Engineer: The target is a YHS domain-containing protein from a Verrucomicrobiales bacterium, possibly just one domain of it: MAQEQKLCPLMIEDEVDPEEFVEYKGKKIYMCCGSCVKKFKKDPDYYVKLTSNLLPQIEKSLLNKKVKLIEQKFCMVYEDRVVSPKSYVHEHNGKKYYFWSSTAIRRFKAKPDFYIERAKKNSNVKKLALKK

The starting antibody Fv, with heavy (HC) and light (LC) chains each numbered sequentially: VH: EVQLQQSGPELVQPGASVKISCKTSGYIGTHSWIHWVKQSHGKSLEWIGGINVAKGTASYKQSFKDKATLTVDKSSSTAYMELNSLTSEDSAVYYCATFAFLYWGQGTLVTVSA VL: DILLTQSPAILSVSPGERVSFSCRASQSIGINLHWFQQRINGSPRLLIEYASRSQSGIPSRFSGSGSGTDFTLTINSVESEDIADYYCQQFAPGGATFGSGTKLEIK

Computed backbone of the complex, before any changes:
Amino acid sequence: MAQEQKLCPLMIEDEVDPEEFVEYKGKKIYMCCGSCVKKFKKDPDYYVKLTSNLLPQIEKSLLNKKVKLIEQKFCMVYEDRVVSPKSYVHEHNGKKYYFWSSTAIRRFKAKPDFYIERAKKNSNVKKLALKK
Amino acid sequence: EVQLQQSGPELVQPGASVKISCKTSGYIGTHSWIHWVKQSHGKSLEWIGGINVAKGTASYKQSFKDKATLTVDKSSSTAYMELNSLTSEDSAVYYCATFAFLYWGQGTLVTVSA
Amino acid sequence: DILLTQSPAILSVSPGERVSFSCRASQSIGINLHWFQQRINGSPRLLIEYASRSQSGIPSRFSGSGSGTDFTLTINSVESEDIADYYCQQFAPGGATFGSGTKLEIK
Repeated sequence: MAQEQKLCPLMIEDEVDPEEFVEYKGKKIYMCCGSCVKKFKKDPDYYVKLTSNLLPQIEKSLLNKKVKLIEQKFCMVYEDRVVSPKSYVHEHNGKKYYFWSSTAIRRFKAKPDFYIERAKKNSNVKKLALKK
Repeated sequence: EVQLQQSGPELVQPGASVKISCKTSGYIGTHSWIHWVKQSHGKSLEWIGGINVAKGTASYKQSFKDKATLTVDKSSSTAYMELNSLTSEDSAVYYCATFAFLYWGQGTLVTVSA
Repeated sequence: DILLTQSPAILSVSPGERVSFSCRASQSIGINLHWFQQRINGSPRLLIEYASRSQSGIPSRFSGSGSGTDFTLTINSVESEDIADYYCQQFAPGGATFGSGTKLEIK
């Protein structure tokens, strides 16, 4: 059966590289780069559940039912990069925000209201919508 | 918004080579691929190959491995396809595409004349 | 290698009619089948991905269905702007395959 995945589940605007993949419950999940392979391995069940719409080879039965998705889907600064509860975190005005990297936290701190307002308009969120 | 601008039409003689450019503007992913597609007159689309912009490595359809060479110049955001040893069977419109074929260039007509 | 065979080669219909395009894969490809429109002198345009997922901005009259080896693109009520060639495509890491195409003509 031919591989169905087009896009990296961590950097969702990047095409997969056939040389960059992980095994997940007997299926290959492709990434755009080795850095994404490393990040995926830190929270695989979470990323698979969050991005299952991008992973047609992953049947619903393979998703971990105990995983709870947080509200924030993407880094506040890098809008094409997904986050997980194990991602970098920074509190601003009593609310936790999640980030791809420590560099992203530094950029956020320089103008937090700008990034908060921009995130409300992030069109990539609909690409992760789960179907019932 | 991503835009792909290809170089203009080429009229070339048999046995020559041609190099087609595809310049990207707007945001594309940091690990984007640029794909190349051939469309002969009145015929279907045929994938030639793709190049990983970040790595500079290319993947080719078997039938094009000895015909096409894909390169990229990151500093100018331009991908190139060179076709060698041209014959009349190479006359076609050639497209570049990116973001899993969501964005396409306008096409480049190559005519190989006798 | 995956072969994608489209039928028929030409569809000729009247405005307002329902039309269906067939694409058959030489082996099962799950839902890894995408549909493109190409108008005269235009570049291909992605309509449907993963058999049934419509791209943003595509008219609702277009829909896709199927899985495995048999796939269908449907236009519920054809309009004159739909005159075009239609291609199916299978995409995999490091490669792609396009179908033979179906030309839509409006009477």

Analyst: All structures and binding effects here come from computational prediction, not laboratory measurement.

Engineer: What happens with HC H31M+A100K?

Analyst: It ranks far worse than the starting design, which remains the incumbent. HC His31 lies against the target's Met11, Cys32 and Cys33 and hydrogen-bonds to its Asp14. HC Ala100 sits against target Lys6 and Glu15, bonding to the latter through its backbone. The mutant has no reliable pose, so its contacts are unknown. Methionine lacks histidine's polar ring, and lysine may be crowded or repelled beside Lys6, but either mutation could be responsible.

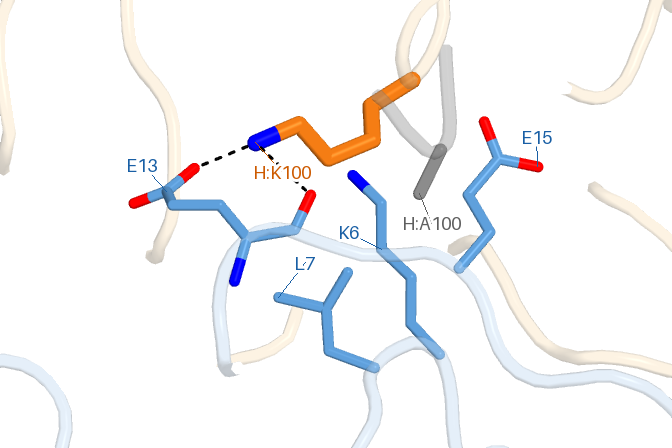
HC A100K near target Lys6, Leu7, Glu13 and Glu15, with the old side chain gray, the new one orange and the target's residues blue. Each close-up shows one of several predicted models, with close polar atoms joined by dashes; some don't hold up in repeat predictions, and the text doesn't count them.

Engineer: How about LC N32G+F91Y?

Analyst: Predicted affinity is higher, and this mutant becomes the incumbent. LC Tyr91 keeps phenylalanine's contact with target Lys6, and its added hydroxyl allows a hydrogen bond to target Glu15. LC Gly32 gives up asparagine's bond to the target's Gln3 backbone and only grazes its Glu4, but LC Gln90 now bonds to Glu4. The hydroxyl and the freed space are both plausible contributors.

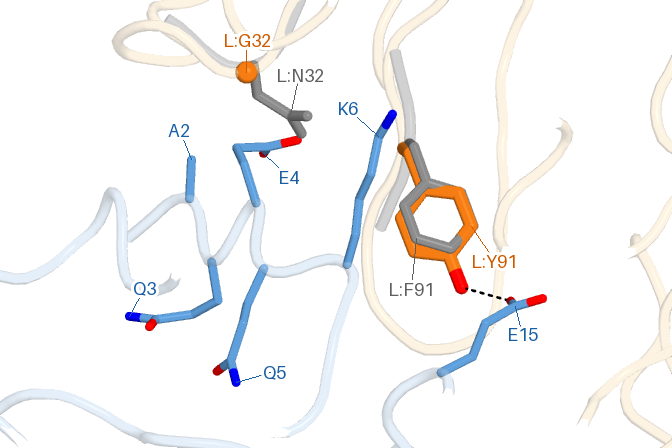
LC F91Y and N32G with target Gln3, Glu4, Lys6 and Glu15.

Engineer: And LC G32L+G94I on top of that?

Analyst: That mutant ranks far worse. Both glycines have only faint contact with the target, whereas LC Leu32 rests against its Gln3 and Glu4, and LC Ile94 against its Pro18. Across the interface, though, HC Trp33 loses target Asp17 and Pro18, and HC His35 loses its bond to target Glu15. Despite new backbone bonds to Glu15, the added bulk seems to disturb the heavy chain's fit.

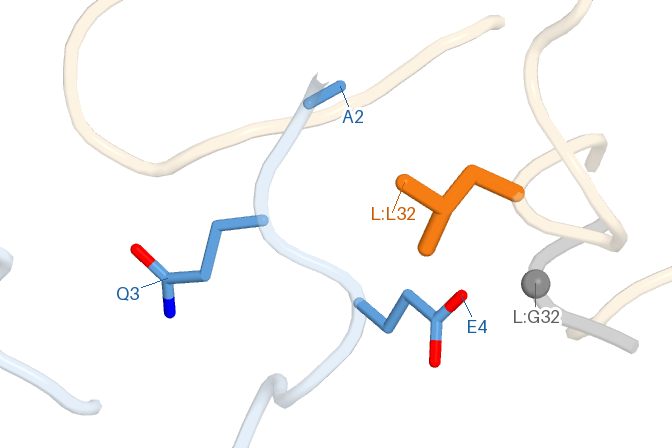
LC G32L beside target Ala2, Gln3 and Glu4.

Engineer: What does HC T98E with LC H34W do?

Analyst: It is predicted to weaken binding greatly. HC Thr98 just brushes target Glu15, and glutamate there makes no lasting contact, perhaps because like charges repel. LC Trp34 touches target Lys6 as histidine does, but LC Tyr50 loses its packing against that lysine. The larger ring may crowd the site.

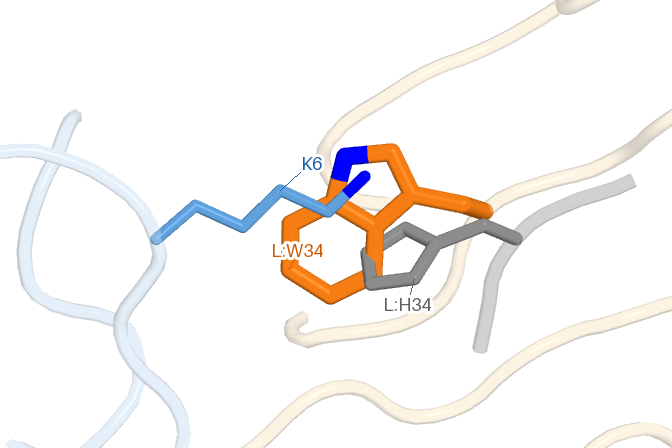
LC H34W next to target Lys6.

Engineer: What about LC I29Y+P93W?

Analyst: Predicted affinity is lower. LC Tyr29 simply preserves isoleucine's contact with target Glu4. In CDR-L3, Pro93 nestles against the target's Val16, Pro18 and Tyr30, while tryptophan keeps only Pro18. HC Trp33 gains a backbone bond to target Glu15, but the compact, rigid proline probably suits this hydrophobic patch better.

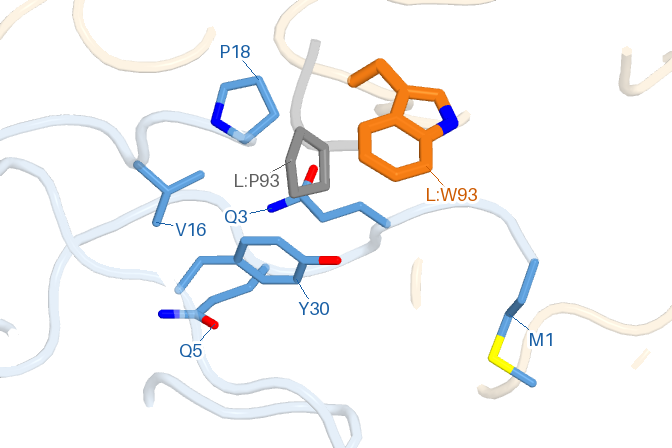
LC P93W with target Val16, Pro18 and Tyr30.

Engineer: How does HC T98R with LC E49I fare?

Analyst: It ranks worse than the incumbent. LC Glu49, a framework residue, forms a salt bridge with target Lys6. Isoleucine cannot pair with that charge and hardly reaches it. HC Arg98 finds no stable partner, even though its charge might seem right for target Glu15. The lost salt bridge is a likely cost, although HC Ala100 picks up a backbone bond to Lys6.

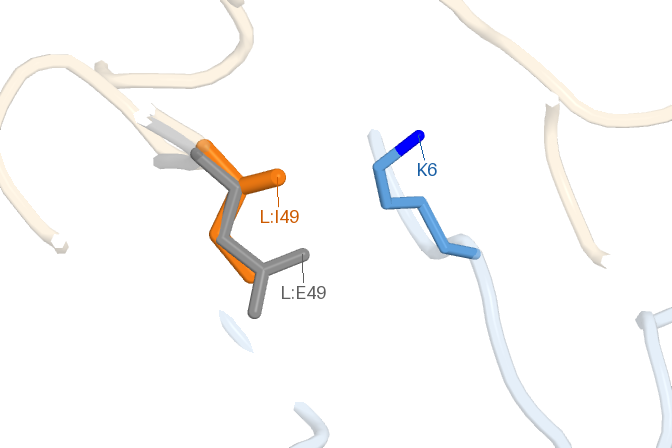
LC E49I beside target Lys6.

Engineer: And LC H34W+R53Y?

Analyst: This pair is predicted to weaken binding. LC Arg53 hydrogen-bonds to target Asn53, including its backbone. Tyrosine keeps a bond to Asn53 but loses the backbone one, and leans against target Lys127 and Lys131. LC Trp34 still meets target Lys6, but the pose moves. New contacts appear, including a salt bridge from LC Glu49 to target Lys127, while HC Thr30 and His31 lose their backbone bonds to target Asp14, and HC Ala100 loses its own to target Glu15. The gains apparently do not make up for those anchors.

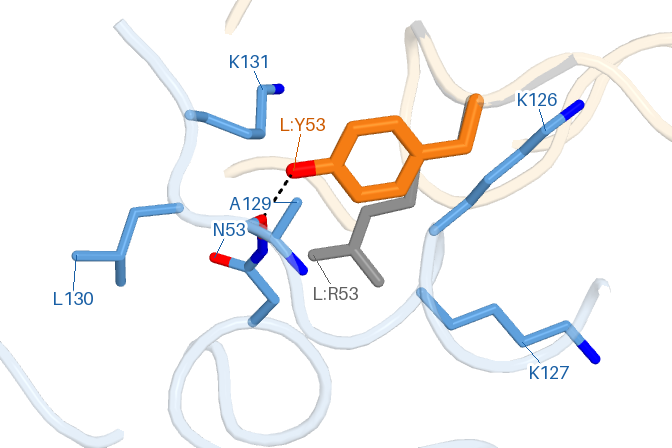
LC R53Y, with the old binder laid onto the new pose, near target Asn53, Lys127 and Lys131.

Engineer: What is the result for LC H34N+Y91L?

Analyst: It ranks worse. LC Asn34 has much less contact with target Lys6 than histidine does. LC Leu91 still lies against Lys6 but cannot hydrogen-bond to target Glu15, and the bond from LC Gln90 to target Glu4 also disappears. HC His35 and LC Ile2 gain some packing, but the rings around Lys6 and those polar links seem to matter more.

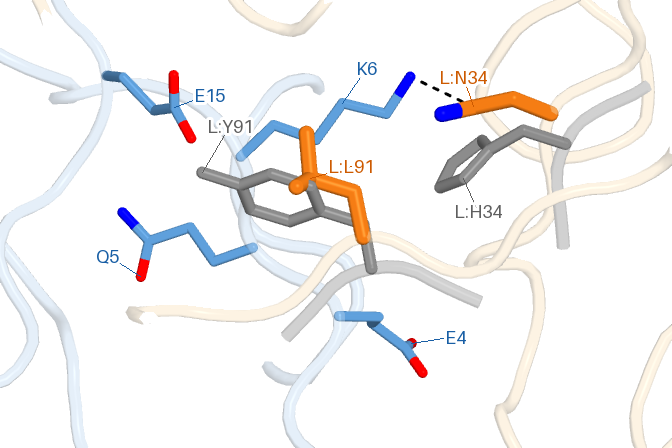
LC Y91L and H34N with target Glu4, Gln5, Lys6 and Glu15.

Engineer: How about HC A100M with LC Y50I?

Analyst: Predicted affinity is much lower. In the incumbent, LC Tyr50 bonds to the target backbone at Glu4 and Lys6 and rests against its Lys6 and Pro56. Isoleucine offers neither the ring nor the hydroxyl. Methionine, like lysine earlier, may be too long for the space HC Ala100 fills between target Lys6 and Glu15. With no dependable pose for the mutant, both explanations remain inferences.

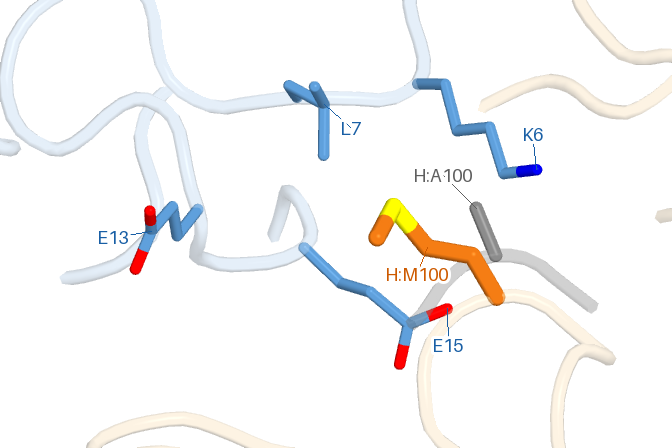
HC A100M near target Lys6, Leu7, Glu13 and Glu15.

Engineer: What comes of LC G32Y+R53Y?

Analyst: The mutant ranks far worse, and its placement on the target is too uncertain to read contacts from. It puts a large ring where LC Gly32 skims target Glu4, and removes the arginine that bonds to target Asn53. Together with the leucine mutant, this suggests little room at LC position 32, though neither bulky residue appears on its own.

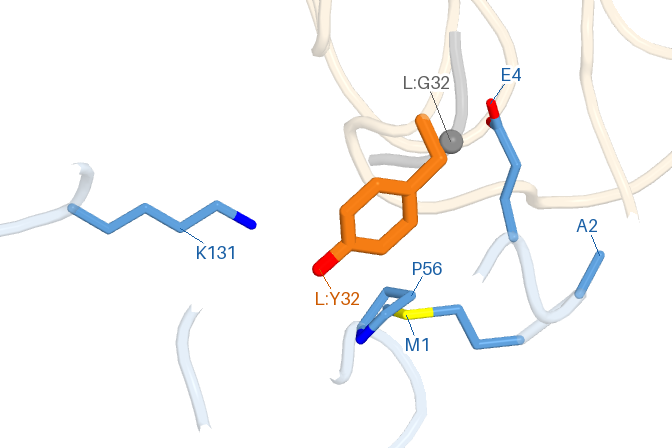
LC G32Y with target Met1, Ala2, Glu4, Pro56 and Lys131.

Engineer: And LC Q55K+A96T?

Analyst: It is predicted to strengthen binding, so it becomes the incumbent. Neither position has a persistent contact with the target before or after, and LC Ile31 loses its contact with target Pro56. The contacts do not explain the gain.

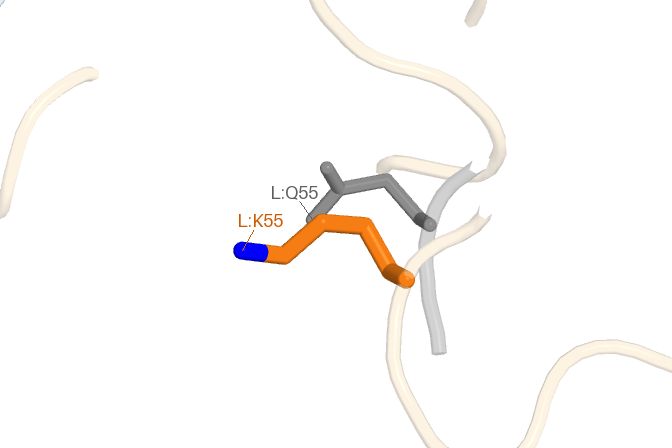
LC Q55K, with no target residue close enough to draw.

Engineer: What happens with HC G29S+S32N?

Analyst: This mutant ranks better and takes over as the incumbent. In CDR-H1, Gly29 only grazes target Asp14, whereas serine hydrogen-bonds to it and lies against target Glu13. HC Tyr27 gains packing and a hydrogen bond with Glu13, while HC Phe99 lets go of it, and LC Ile31 regains target Pro56. A small hydroxyl donor plausibly suits this acidic loop. HC Asn32, like the serine it replaces, has no lasting target contact, but it could help indirectly.

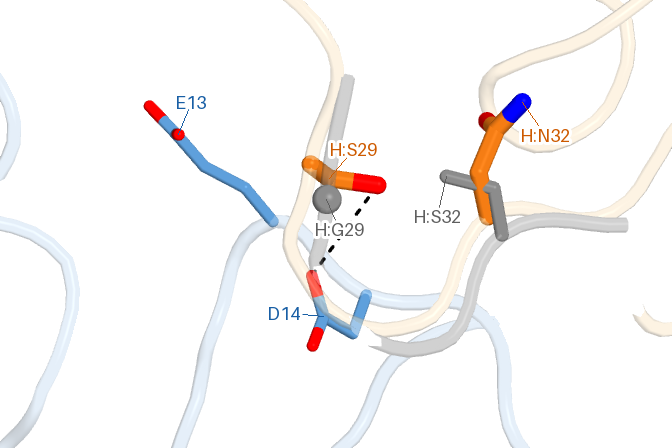
HC G29S and S32N with target Glu13 and Asp14.

Engineer: How does HC T30N with LC I29F compare?

Analyst: Predicted affinity is lower. HC Thr30 bonds through its backbone to target Asp14, and asparagine loses that link. HC Asn32 and Trp33 gain bonds to the target backbone, but HC Tyr27 and Ser29 lose their hold on target Glu13, suggesting that the loop settles differently. LC Phe29 only brushes target Met1 and Glu4, where isoleucine sits against Glu4.

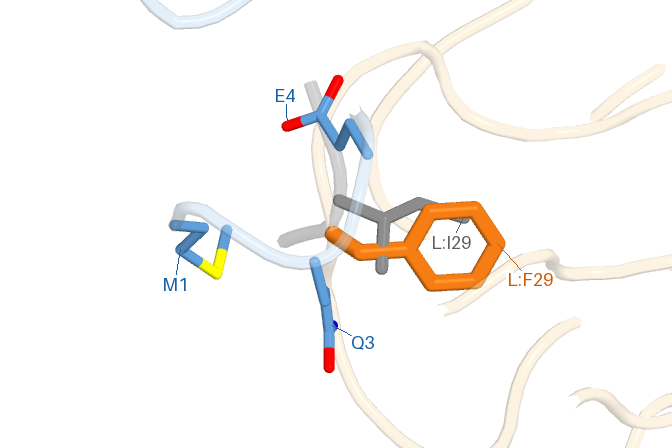
LC I29F near target Met1, Gln3 and Glu4.

Engineer: What about LC I29K+A92Y?

Analyst: It ranks worse. LC Lys29 forms no salt bridge with target Glu4 and touches it less than isoleucine does. LC Ala92 skims target Gln3 and Glu4, and tyrosine merely skims Gln3 and Gln5. LC Gly32 gains a backbone bond to Glu4, but LC Tyr50 loses its bond to that residue's backbone and LC Tyr91 loses contact with Gln5. The larger side chains may unsettle the target's N-terminal stretch.

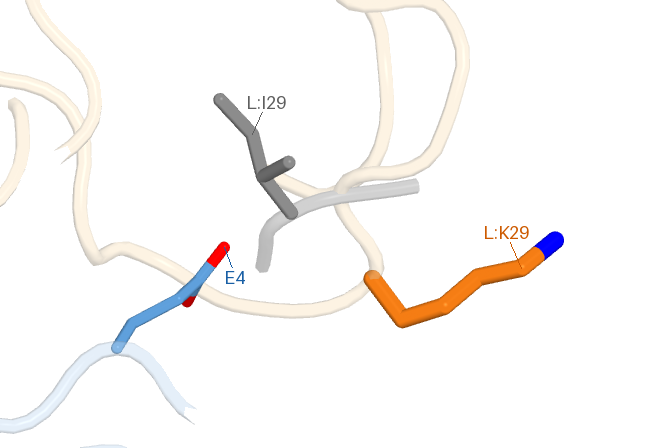
LC I29K beside target Glu4.

Engineer: Which design is best overall?

Analyst: The one carrying HC G29S+S32N and LC N32G+Q55K+F91Y+A96T. It ranks far better than the start, and its modelled interface is confident: VH: EVQLQQSGPELVQPGASVKISCKTSGYISTHNWIHWVKQSHGKSLEWIGGINVAKGTASYKQSFKDKATLTVDKSSSTAYMELNSLTSEDSAVYYCATFAFLYWGQGTLVTVSA VL: DILLTQSPAILSVSPGERVSFSCRASQSIGIGLHWFQQRINGSPRLLIEYASRSKSGIPSRFSGSGSGTDFTLTINSVESEDIADYYCQQYAPGGTTFGSGTKLEIK

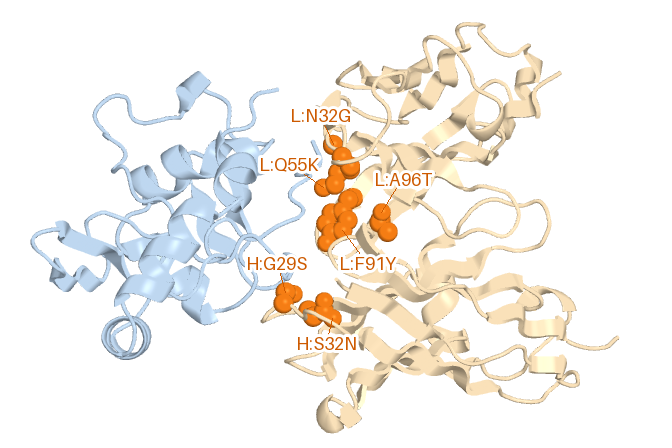
The whole final complex, with the target pale blue, the binder pale orange and side chains that differ from the start as orange spheres.

Engineer: So what does this target want from a binder?

Analyst: The predictions favor hydrogen-bond donors and positive charge along the target's acidic stretch from Glu13 to Glu20. HC Tyr27, Ser29, Thr30 and His31 hold its Glu13 and Asp14. HC His35, the HC Ala100 backbone and LC Tyr91 bond to its Glu15. HC Trp33 packs along the stretch, HC Asn52 bonds to its Asp17, and HC Lys55 pairs with its Asp17, Glu19 and Glu20.

For target Lys6, they favor an acid at LC Glu49 and rings at LC His34, Tyr50 and Tyr91. At the edges, LC Ile29 and Gln90 meet target Glu4, LC Pro93 fits the hydrophobic patch, and LC Arg53 bonds to target Asn53.

They disfavor mutants with added bulk at HC 100 or LC 32, 34 and 92 to 94, charge at HC 98, or loss of the polar links to target Lys6, Asp14 and Glu15. Because every mutant combines mutations, these preferences at single positions remain inferences.